# Nanobody mutations at the surface of an Allobaculum NUDIX hydrolase

The target is a NUDIX hydrolase from Allobaculum, possibly a single domain of the protein. Its site spans several strands, a helix and an adjoining loop. The binder is a 115-residue nanobody, numbered sequentially rather than by an antibody scheme.

Target sequence: MDEKTIYQGPIFSLIKTGMLLNGKEVERDVIRHVGGAAVVALKDSQILLVRQHRAGSGEVMIEIPAGMIDPGETPEQTAMRELNEETGYVCDPLEKLCSFYPTPGYDSEKLHVYLGQNARAARNRLDPDENEEIHLFWMDFDKALEMVINGEIDDAKTIIGILLTERKRTKR

Starting binder: QVQLQESGGGLVQAGGSLRLSCAVSGITSNLYQIYWYRQAPGKQRELVAIIMSVGATDYADSAKGRFTISRDNTKNTVYLQMDNLKPEDTAVYYCNALFKGKEYWGQGTQVTVSS

This is the structural model for those sequences.
């Protein structure tokens, strides 16, 4: 069965792929994406969040820092780099919280979420993308959890990261 | 329809105080956030203070210790108390509301701090 590339862009490609379902040949649309990494960054019971407009949702979203994996990076390296680029902070060490597929039905994107404690300002801040308007802020962690519960935070990796972090905080 | 109305700007001498108000209409719940921005002539707009629906606040370094953001949900109004004002605080101040993923802006109120 053949793959056919319909579109190849800087962020993802769109392909058509064939498969057998119940003995019938069917065609599926698939988004190929390198995946990304994100960080729940903590300082003094505060969580670091960013506010940015997202083209996909058409909305201004409140999120944990995250970005795409660059060639040759591990997800942990990506998490550290993106935290620095978007916020000017670093956390070391990072602890893996989870990995997951946001949309496995048609998108290969896999996200890797890390927990970083004792966030501090980086000595060498990487330059942010000039075409992004990202607003950085710190929030008490329990208040961020309230916003997850009340639906104001509706970004998947952010919900998952906050909930898994809360689970660790209330268990050993 | 969501509308924001800023008030409380004006001319003040250095060391003085002003209280800005952002009255929110067209939202029937408290589940919105308010961001105060300012923009001086020839400069980029900068974030000054944030208050979330849940009461969490944050401030830009330039505002910490001098500015206090608060909200009164019974009046659907958010306040920015600005103390110990400096000439570099001179700018148009805008409130920005985030509600259900959409941004709404007020028209701005001028704050001028003379030396």
């Amino acid at each position: 069965m053949d793959e056919k590339t319909i579109y190849q862009g800087p962020i993802f490609s769109l392909i058509k792929t064939g498969m057998l379902l119940n003995g019938k040949e069917v065609e599926r649309d698939v988004i190929r994406h390198v995946g990304g990494a994100a960080v729940v960054a903590l300082k003094d019971s505060q969580i670091l969040l960013v506010r940015q407009h997202r083209a996909g949702s058409g909305e201004v979203m409140i999120e944990i820092p995250a970005g795409m994996i660059d060639p040759g990076e591990t997800p942990e390296q990506t998490a550290m780099r993106e935290l620095n680029e978007e916020t000017g902070y670093v956390c070391d060490p990072l602890e893996k919280l989870c990995s997951f597929y946001p949309t496995p039905g048609y998108d290969s994107e896999k996200l890797h979420v890390y927990l970083g404690q004792n966030a501090r300002a980086a000595r060498n801040r990487l330059d942010p993308d000039e075409n992004e308007e990202i607003h950085l802020f710190w929030m008490d962690f329990d208040k961020a959890l309230e916003m997850v519960i009340n639906g104001e935070i509706d970004d998947a990796k952010t919900i998952i990261g906050i909930l898994l972090t809360e689970r660790k905080r209330t268990k050993r | 329809q969501v509308q924001l109305q800023e008030s409380g700007g004006g001319l003040v001498q250095a060391g003085g105080s002003l209280r800005l108000s952002c009255a929110v209409s067209g939202i029937t719940s408290n589940l919105y956030q308010i961001y105060w921005y300012r923009q001086a002539p020839g400069k980029q707009r900068e974030l000054v203070a944030i208050i979330m629906s849940v009461g969490a606040t944050d401030y830009a370094d330039s505002a910490k210790g001098r500015f206090t953001i608060s909200r009164d949900n019974t009046k659907n109004t958010v306040y920015l108390q600005m103390d110990n004002l400096k000439p570099e605080d001179t700018a148009v101040y805008y409130c920005n509301a985030l509600f259900k993923g959409k941004e709404y802006w007020g028209q701005g109120t001028q704050v001028t701090v003379s030396s």

All structures and outcomes come from comparing computer predictions, and none is measured. Each mutant alters the binder and is compared with the baseline, the best design up to that point. Its mutations are carried forward only if it becomes the baseline.

## Contacts across the three CDRs

The first mutant is p.Tyr32Phe + p.Val54Thr + p.Glu103Ser. Binder Tyr32 grazes target Glu152, Val54 rests against the target helix at Lys143, Glu146 and Met147, and Glu103 forms a salt bridge with target Arg51 and touches Val60. The combination greatly weakens predicted binding. No reliable pose emerges. A more polar helix contact or the missing charge could be responsible, but the effects cannot be separated.

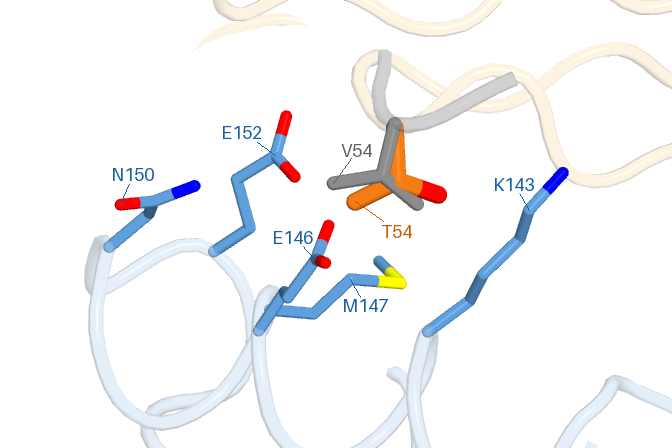
The p.Val54Thr site with target Lys143, Glu146, Met147, Asn150 and Glu152; close-ups show the old side chain in gray, the new one in orange and target residues in blue. Dashes in these pictures mark polar contacts in a single prediction; a bond that most other predictions lack is treated as absent in the text.

Binder Tyr35 lies against target Arg51. The CDR1 mutation p.Tyr35Asp is predicted to weaken binding. Asp35 forms a salt bridge with that arginine, but binder Gln33 and Asn96 lose their hydrogen bonds to target Glu152 and Arg51, respectively, and binder Ala56 leaves target Lys143. In this background, the new charge pair apparently does not repay those losses.

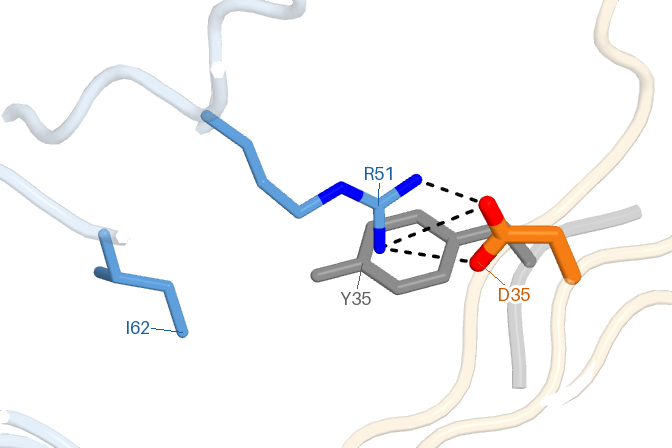
The p.Tyr35Asp mutation beside target Arg51 and Ile62.

In p.Gln33Tyr, a ring replaces a glutamine that touches target Met147 and hydrogen-bonds to Glu152. Applied to the baseline, it strongly disfavors binding in the prediction. The complex has no dependable arrangement, perhaps because tyrosine is too bulky for the space that glutamine occupies.

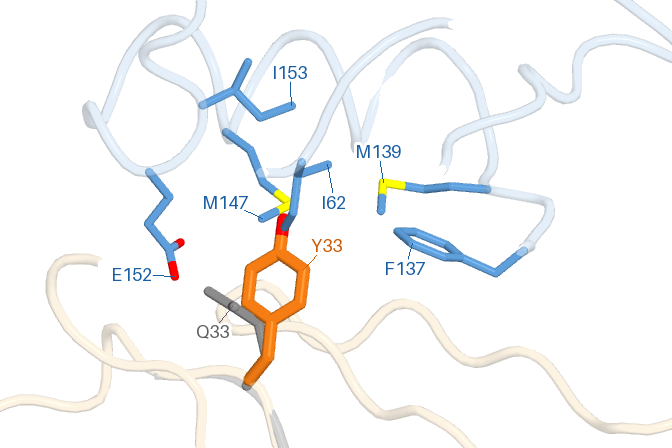
The p.Gln33Tyr variant laid onto the earlier design's pose, with target Ile62, Phe137, Met139, Met147, Glu152 and Ile153.

The next mutant, p.Lys102Asp, changes a CDR3 lysine that hydrogen-bonds to the backbone of target Gly58. The result is a looser predicted binder than the baseline. Asp102 makes no lasting target contact, probably because a short, negative side chain cannot donate a hydrogen bond as lysine does.

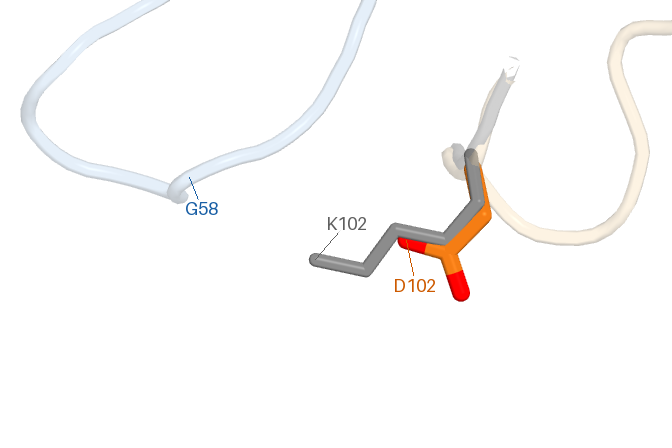
The p.Lys102Asp mutation near target Gly58.

Mutant p.Gln33Trp again replaces the glutamine that meets target Met147 and Glu152. With it, the binder's modelled hold loosens sharply. No trustworthy pose is found, and the similar result with tyrosine suggests little room for a large ring.

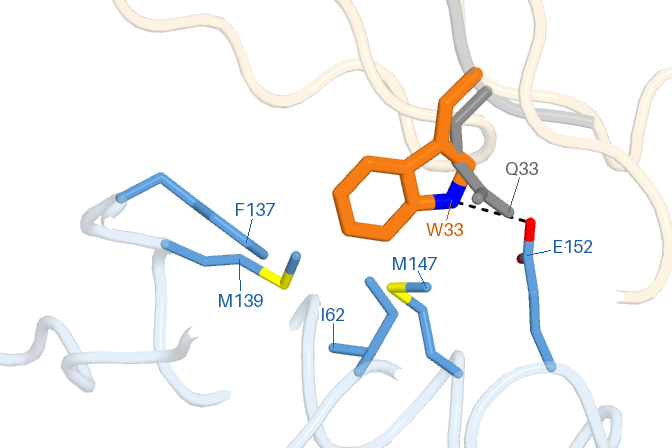
The p.Gln33Trp mutation among target Ile62, Phe137, Met139, Met147 and Glu152.

Mutant p.Gln33Arg + p.Gly101Arg + p.Glu103Gln alters the same glutamine, a glycine whose backbone hydrogen-bonds to that of target Val60, and the glutamate paired with target Arg51. Grafting these onto the baseline greatly loosens its predicted grip. The binder's placement becomes uncertain. Added bulk and a more positive surface near the target arginine are plausible causes, though no single mutation can be blamed.

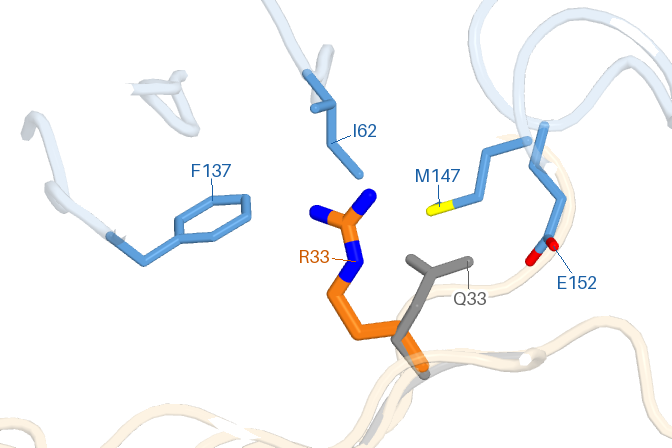
The p.Gln33Arg change with the variant laid onto the earlier design's pose, showing target Ile62, Phe137, Met147 and Glu152.

Mutant p.Glu103Asp shortens the side chain that reaches target Arg51 and Val60. It greatly weakens predicted binding, and no pose can be assigned with confidence. Since the charge is retained, glutamate's extra methylene probably matters, whether for reaching the arginine or for covering the valine.

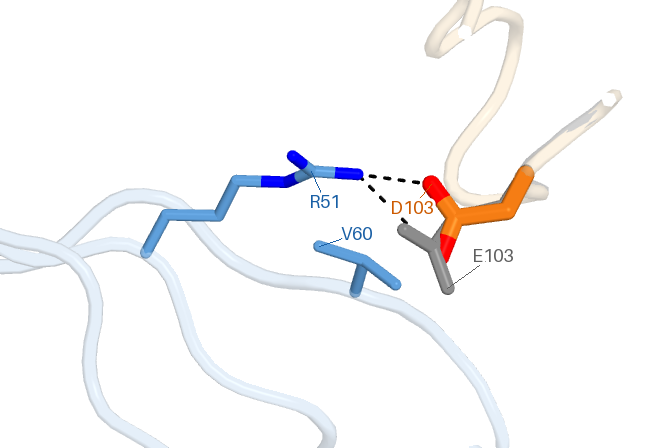
The p.Glu103Asp mutation with target Arg51 and Val60.

## CDR2 and its neighbors at the strands and helix

Binder Met52 sits against a hydrophobic patch formed by target Phe137, Met139 and Met147. The CDR2 mutation p.Met52Phe is predicted to strengthen binding, and the mutant becomes the baseline. Phe52 keeps the same partners, while binder Tyr37 gains a hydrogen bond to target Arg51. A rigid, nonpolar ring probably fills this patch better than flexible methionine.

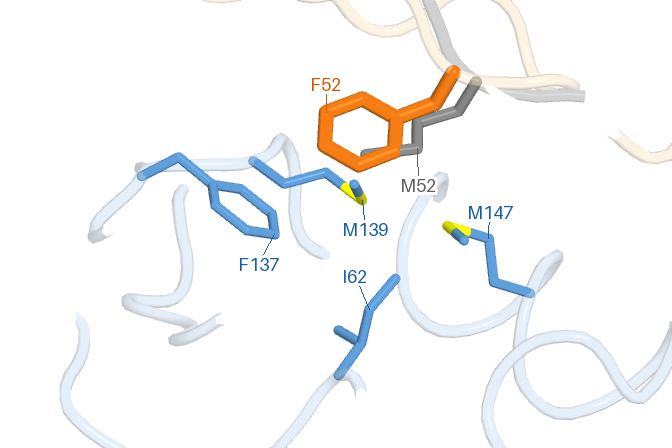
The p.Met52Phe mutation among target Ile62, Phe137, Met139 and Met147.

In p.Ile50Arg, a charged residue replaces an isoleucine resting on target Phe137. Applied to the baseline, it strongly disfavors modelled binding. Arg50 still touches that ring and hydrogen-bonds to the backbone of target Leu136. However, binder Tyr37 loses its bond to target His135, and binder Asp58 leaves target Phe137. The long, charged side chain seems to disturb its neighbors.

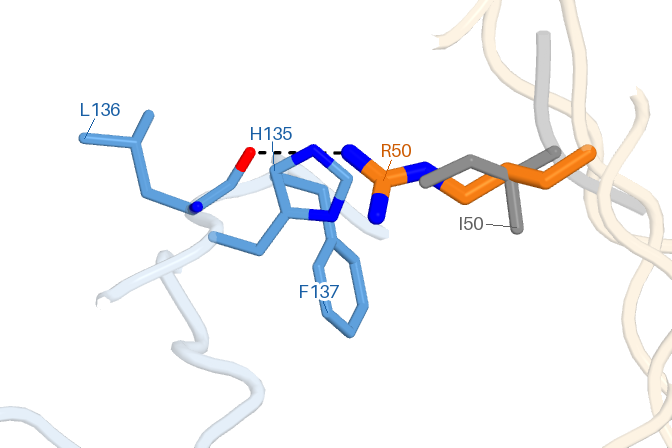
The p.Ile50Arg mutation with target His135, Leu136 and Phe137.

Next comes p.Ser53Lys + p.Leu98Phe + p.Gly101Asn. Binder Ser53 hydrogen-bonds to target Glu152, while Leu98 and the Gly101 backbone engage target Val60. The result is a looser predicted binder than the baseline, and it adopts a different pose. Lys53 forms salt bridges with target Glu59 and Asp154 and a backbone hydrogen bond to Glu152. Phe98 touches target His53 and Val60, and Asn101 hydrogen-bonds to target His53 and the backbones of Ala55 and Gly58. These contacts apparently do not make up for the original fit, including the backbone pairing with target Val60.

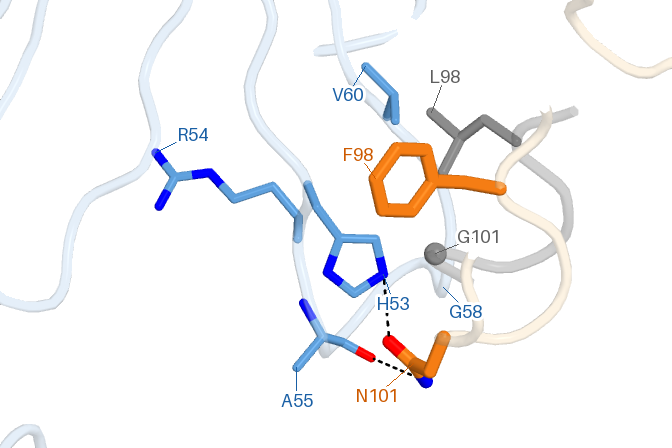
The p.Gly101Asn and p.Leu98Phe mutations with the old binder laid onto the new pose, showing target His53, Arg54, Ala55, Gly58 and Val60.

Mutant p.Phe52Tyr adds a hydroxyl to the ring facing target Phe137, Met139 and Met147. With it, the predicted hold loosens greatly, leaving no credible pose. The patch accepts methionine and phenylalanine, so it probably lacks either the room or a polar partner for the hydroxyl.

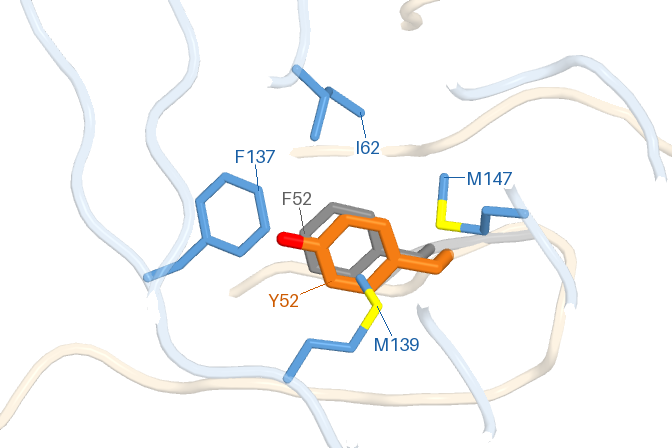
The p.Phe52Tyr mutation among target Ile62, Phe137, Met139 and Met147.

## The edges of the site

Mutant p.Tyr32Met replaces a tyrosine that only brushes target Glu152. Grafting it onto the baseline greatly loosens the computed grip. Met32 has no consistent target contact, and binder Leu31 leaves target Glu152 as binder Gln33 settles against it. These small shifts hardly explain so large an effect; the tyrosine may help to shape CDR1.

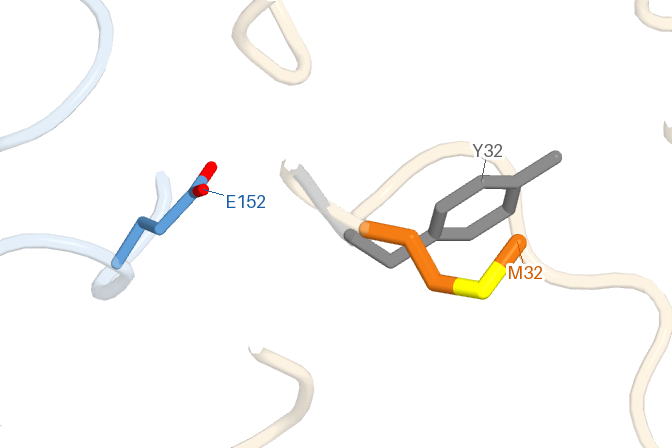
The p.Tyr32Met mutation near target Glu152.

In p.Tyr35Asp + p.Asp58Tyr + p.Lys100Arg, the replaced residues respectively touch and hydrogen-bond to target Arg51, lie against Phe137, and skim Glu59. The combination strengthens predicted binding, and all three mutations enter the baseline. Asp35 forms a salt bridge with target Arg51, Tyr58 meets target Phe137, and Arg100 remains marginal. Binder Gln33 gains a hydrogen bond to target Arg51, although binder Tyr37 loses its bonds to target Arg51 and His135, and binder Ile50 leaves target Phe137. Pairing aromatic rings may help, but the gain belongs to the set. The earlier loss with p.Tyr35Asp alone suggests either that its effect depends on context or that its companions outweigh it.

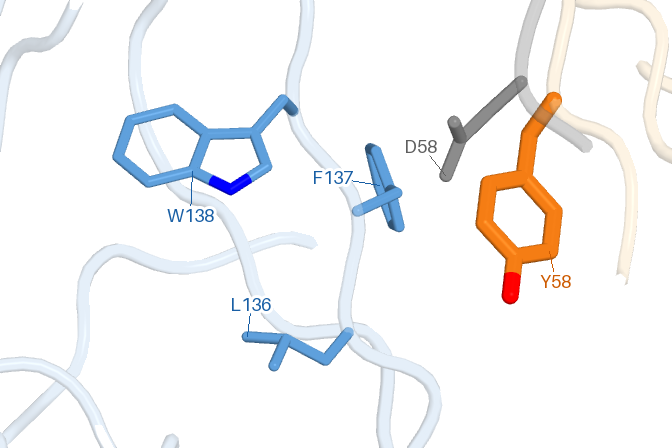
The p.Asp58Tyr mutation with target Leu136, Phe137 and Trp138.

Binder Ser53 hydrogen-bonds to target Glu152. The CDR2 mutation p.Ser53Asn is predicted to weaken binding greatly. Asn53 keeps the bond, so the contacts do not account for the drop, although the larger amide may fit the loop poorly.

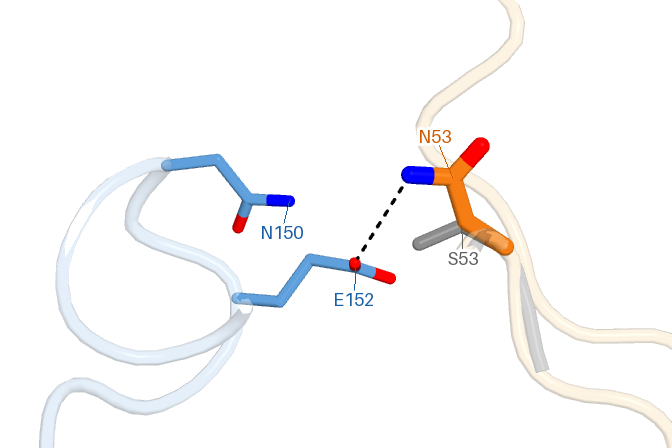
The p.Ser53Asn mutation beside target Asn150 and Glu152.

Mutant p.Arg100Asn removes a charge that makes only glancing contact with target Glu59. Applied to the baseline, it is roughly binding-neutral in the prediction, and Arg100 stays. Asn100 is just as peripheral, which suggests that charge contributes little here.

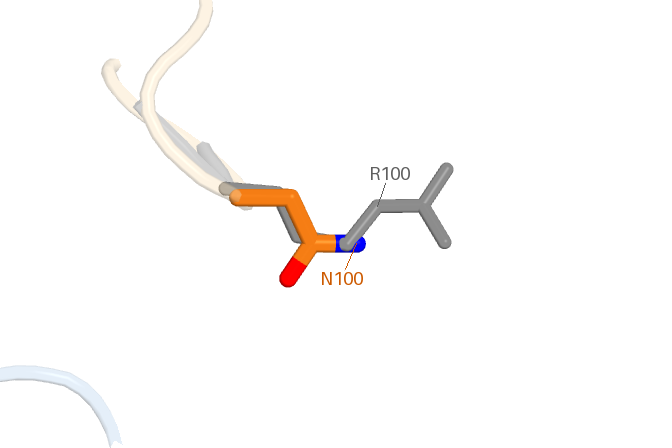
The p.Arg100Asn mutation, with no target residue close enough to be drawn.

## The aromatic strand contact and flanking loops

Mutant p.Ile50Val trims a residue that now only grazes target Arg51. The result is a tighter predicted binder, which becomes the baseline. Val50 rests against target Phe137, restoring a contact that isoleucine had lost. The smaller nonpolar side chain may fit more easily alongside binder Phe52 and Tyr58.

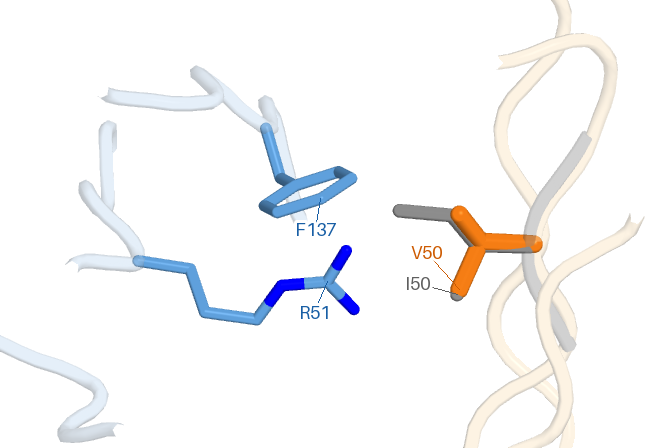
The p.Ile50Val mutation with target Arg51 and Phe137.

Mutant p.Tyr32His + p.Tyr58Asp + p.Leu98Met changes residues that respectively brush target Glu152, cover Phe137 and touch Val60. With it, the modelled hold loosens sharply, and the pose is unresolved. Losing either tyrosine ring could matter, but no mutation is isolated here.

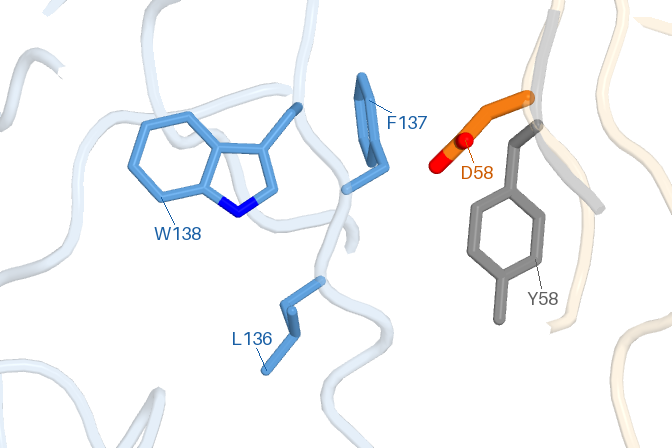
The p.Tyr58Asp mutation with target Leu136, Phe137 and Trp138.

## The resulting interface

The best design carries p.Tyr35Asp + p.Ile50Val + p.Met52Phe + p.Asp58Tyr + p.Lys100Arg. Its interface is confidently modelled, and its predicted binding is far better than that of the starting binder.

Final binder: QVQLQESGGGLVQAGGSLRLSCAVSGITSNLYQIDWYRQAPGKQRELVAVIFSVGATYYADSAKGRFTISRDNTKNTVYLQMDNLKPEDTAVYYCNALFRGKEYWGQGTQVTVSS

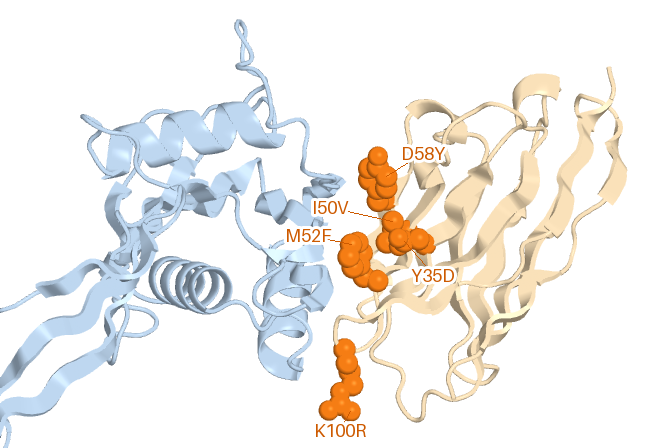
The whole final complex, with the target in pale blue, the binder in pale orange and side chains that differ from the start as orange spheres.

The predictions favor close, largely nonpolar coverage of target Phe137, Met139 and Met147. Binder position 52 does best with phenylalanine and position 50 with a small hydrophobic residue, while Leu47 and Tyr58 complete the cover over target Phe137. Binder Val54 and Ala56 extend this surface to the helix and target Met139, though neither is tested alone.

Around that patch, target Arg51 takes a salt bridge from binder Asp35 and hydrogen bonds from Gln33 and Tyr37, with the aspartate favored only in combination. Target Glu152 is best served by the small hydroxyl side chain of binder Ser53. Target Val60 pairs with the backbone of binder Gly101 and touches Leu98 and Glu103, the latter no longer forming its original salt bridge.

On the binder, the predictions argue against large rings at position 33, arginine at 50, a ring hydroxyl at 52, asparagine at 53, and aspartate at 102 or 103. They also favor keeping Tyr32 despite its slight contact, whereas position 100 appears tolerant. Overall, they favor side chains of the right size and polarity, since an added salt bridge or hydrogen bond does not by itself improve a design.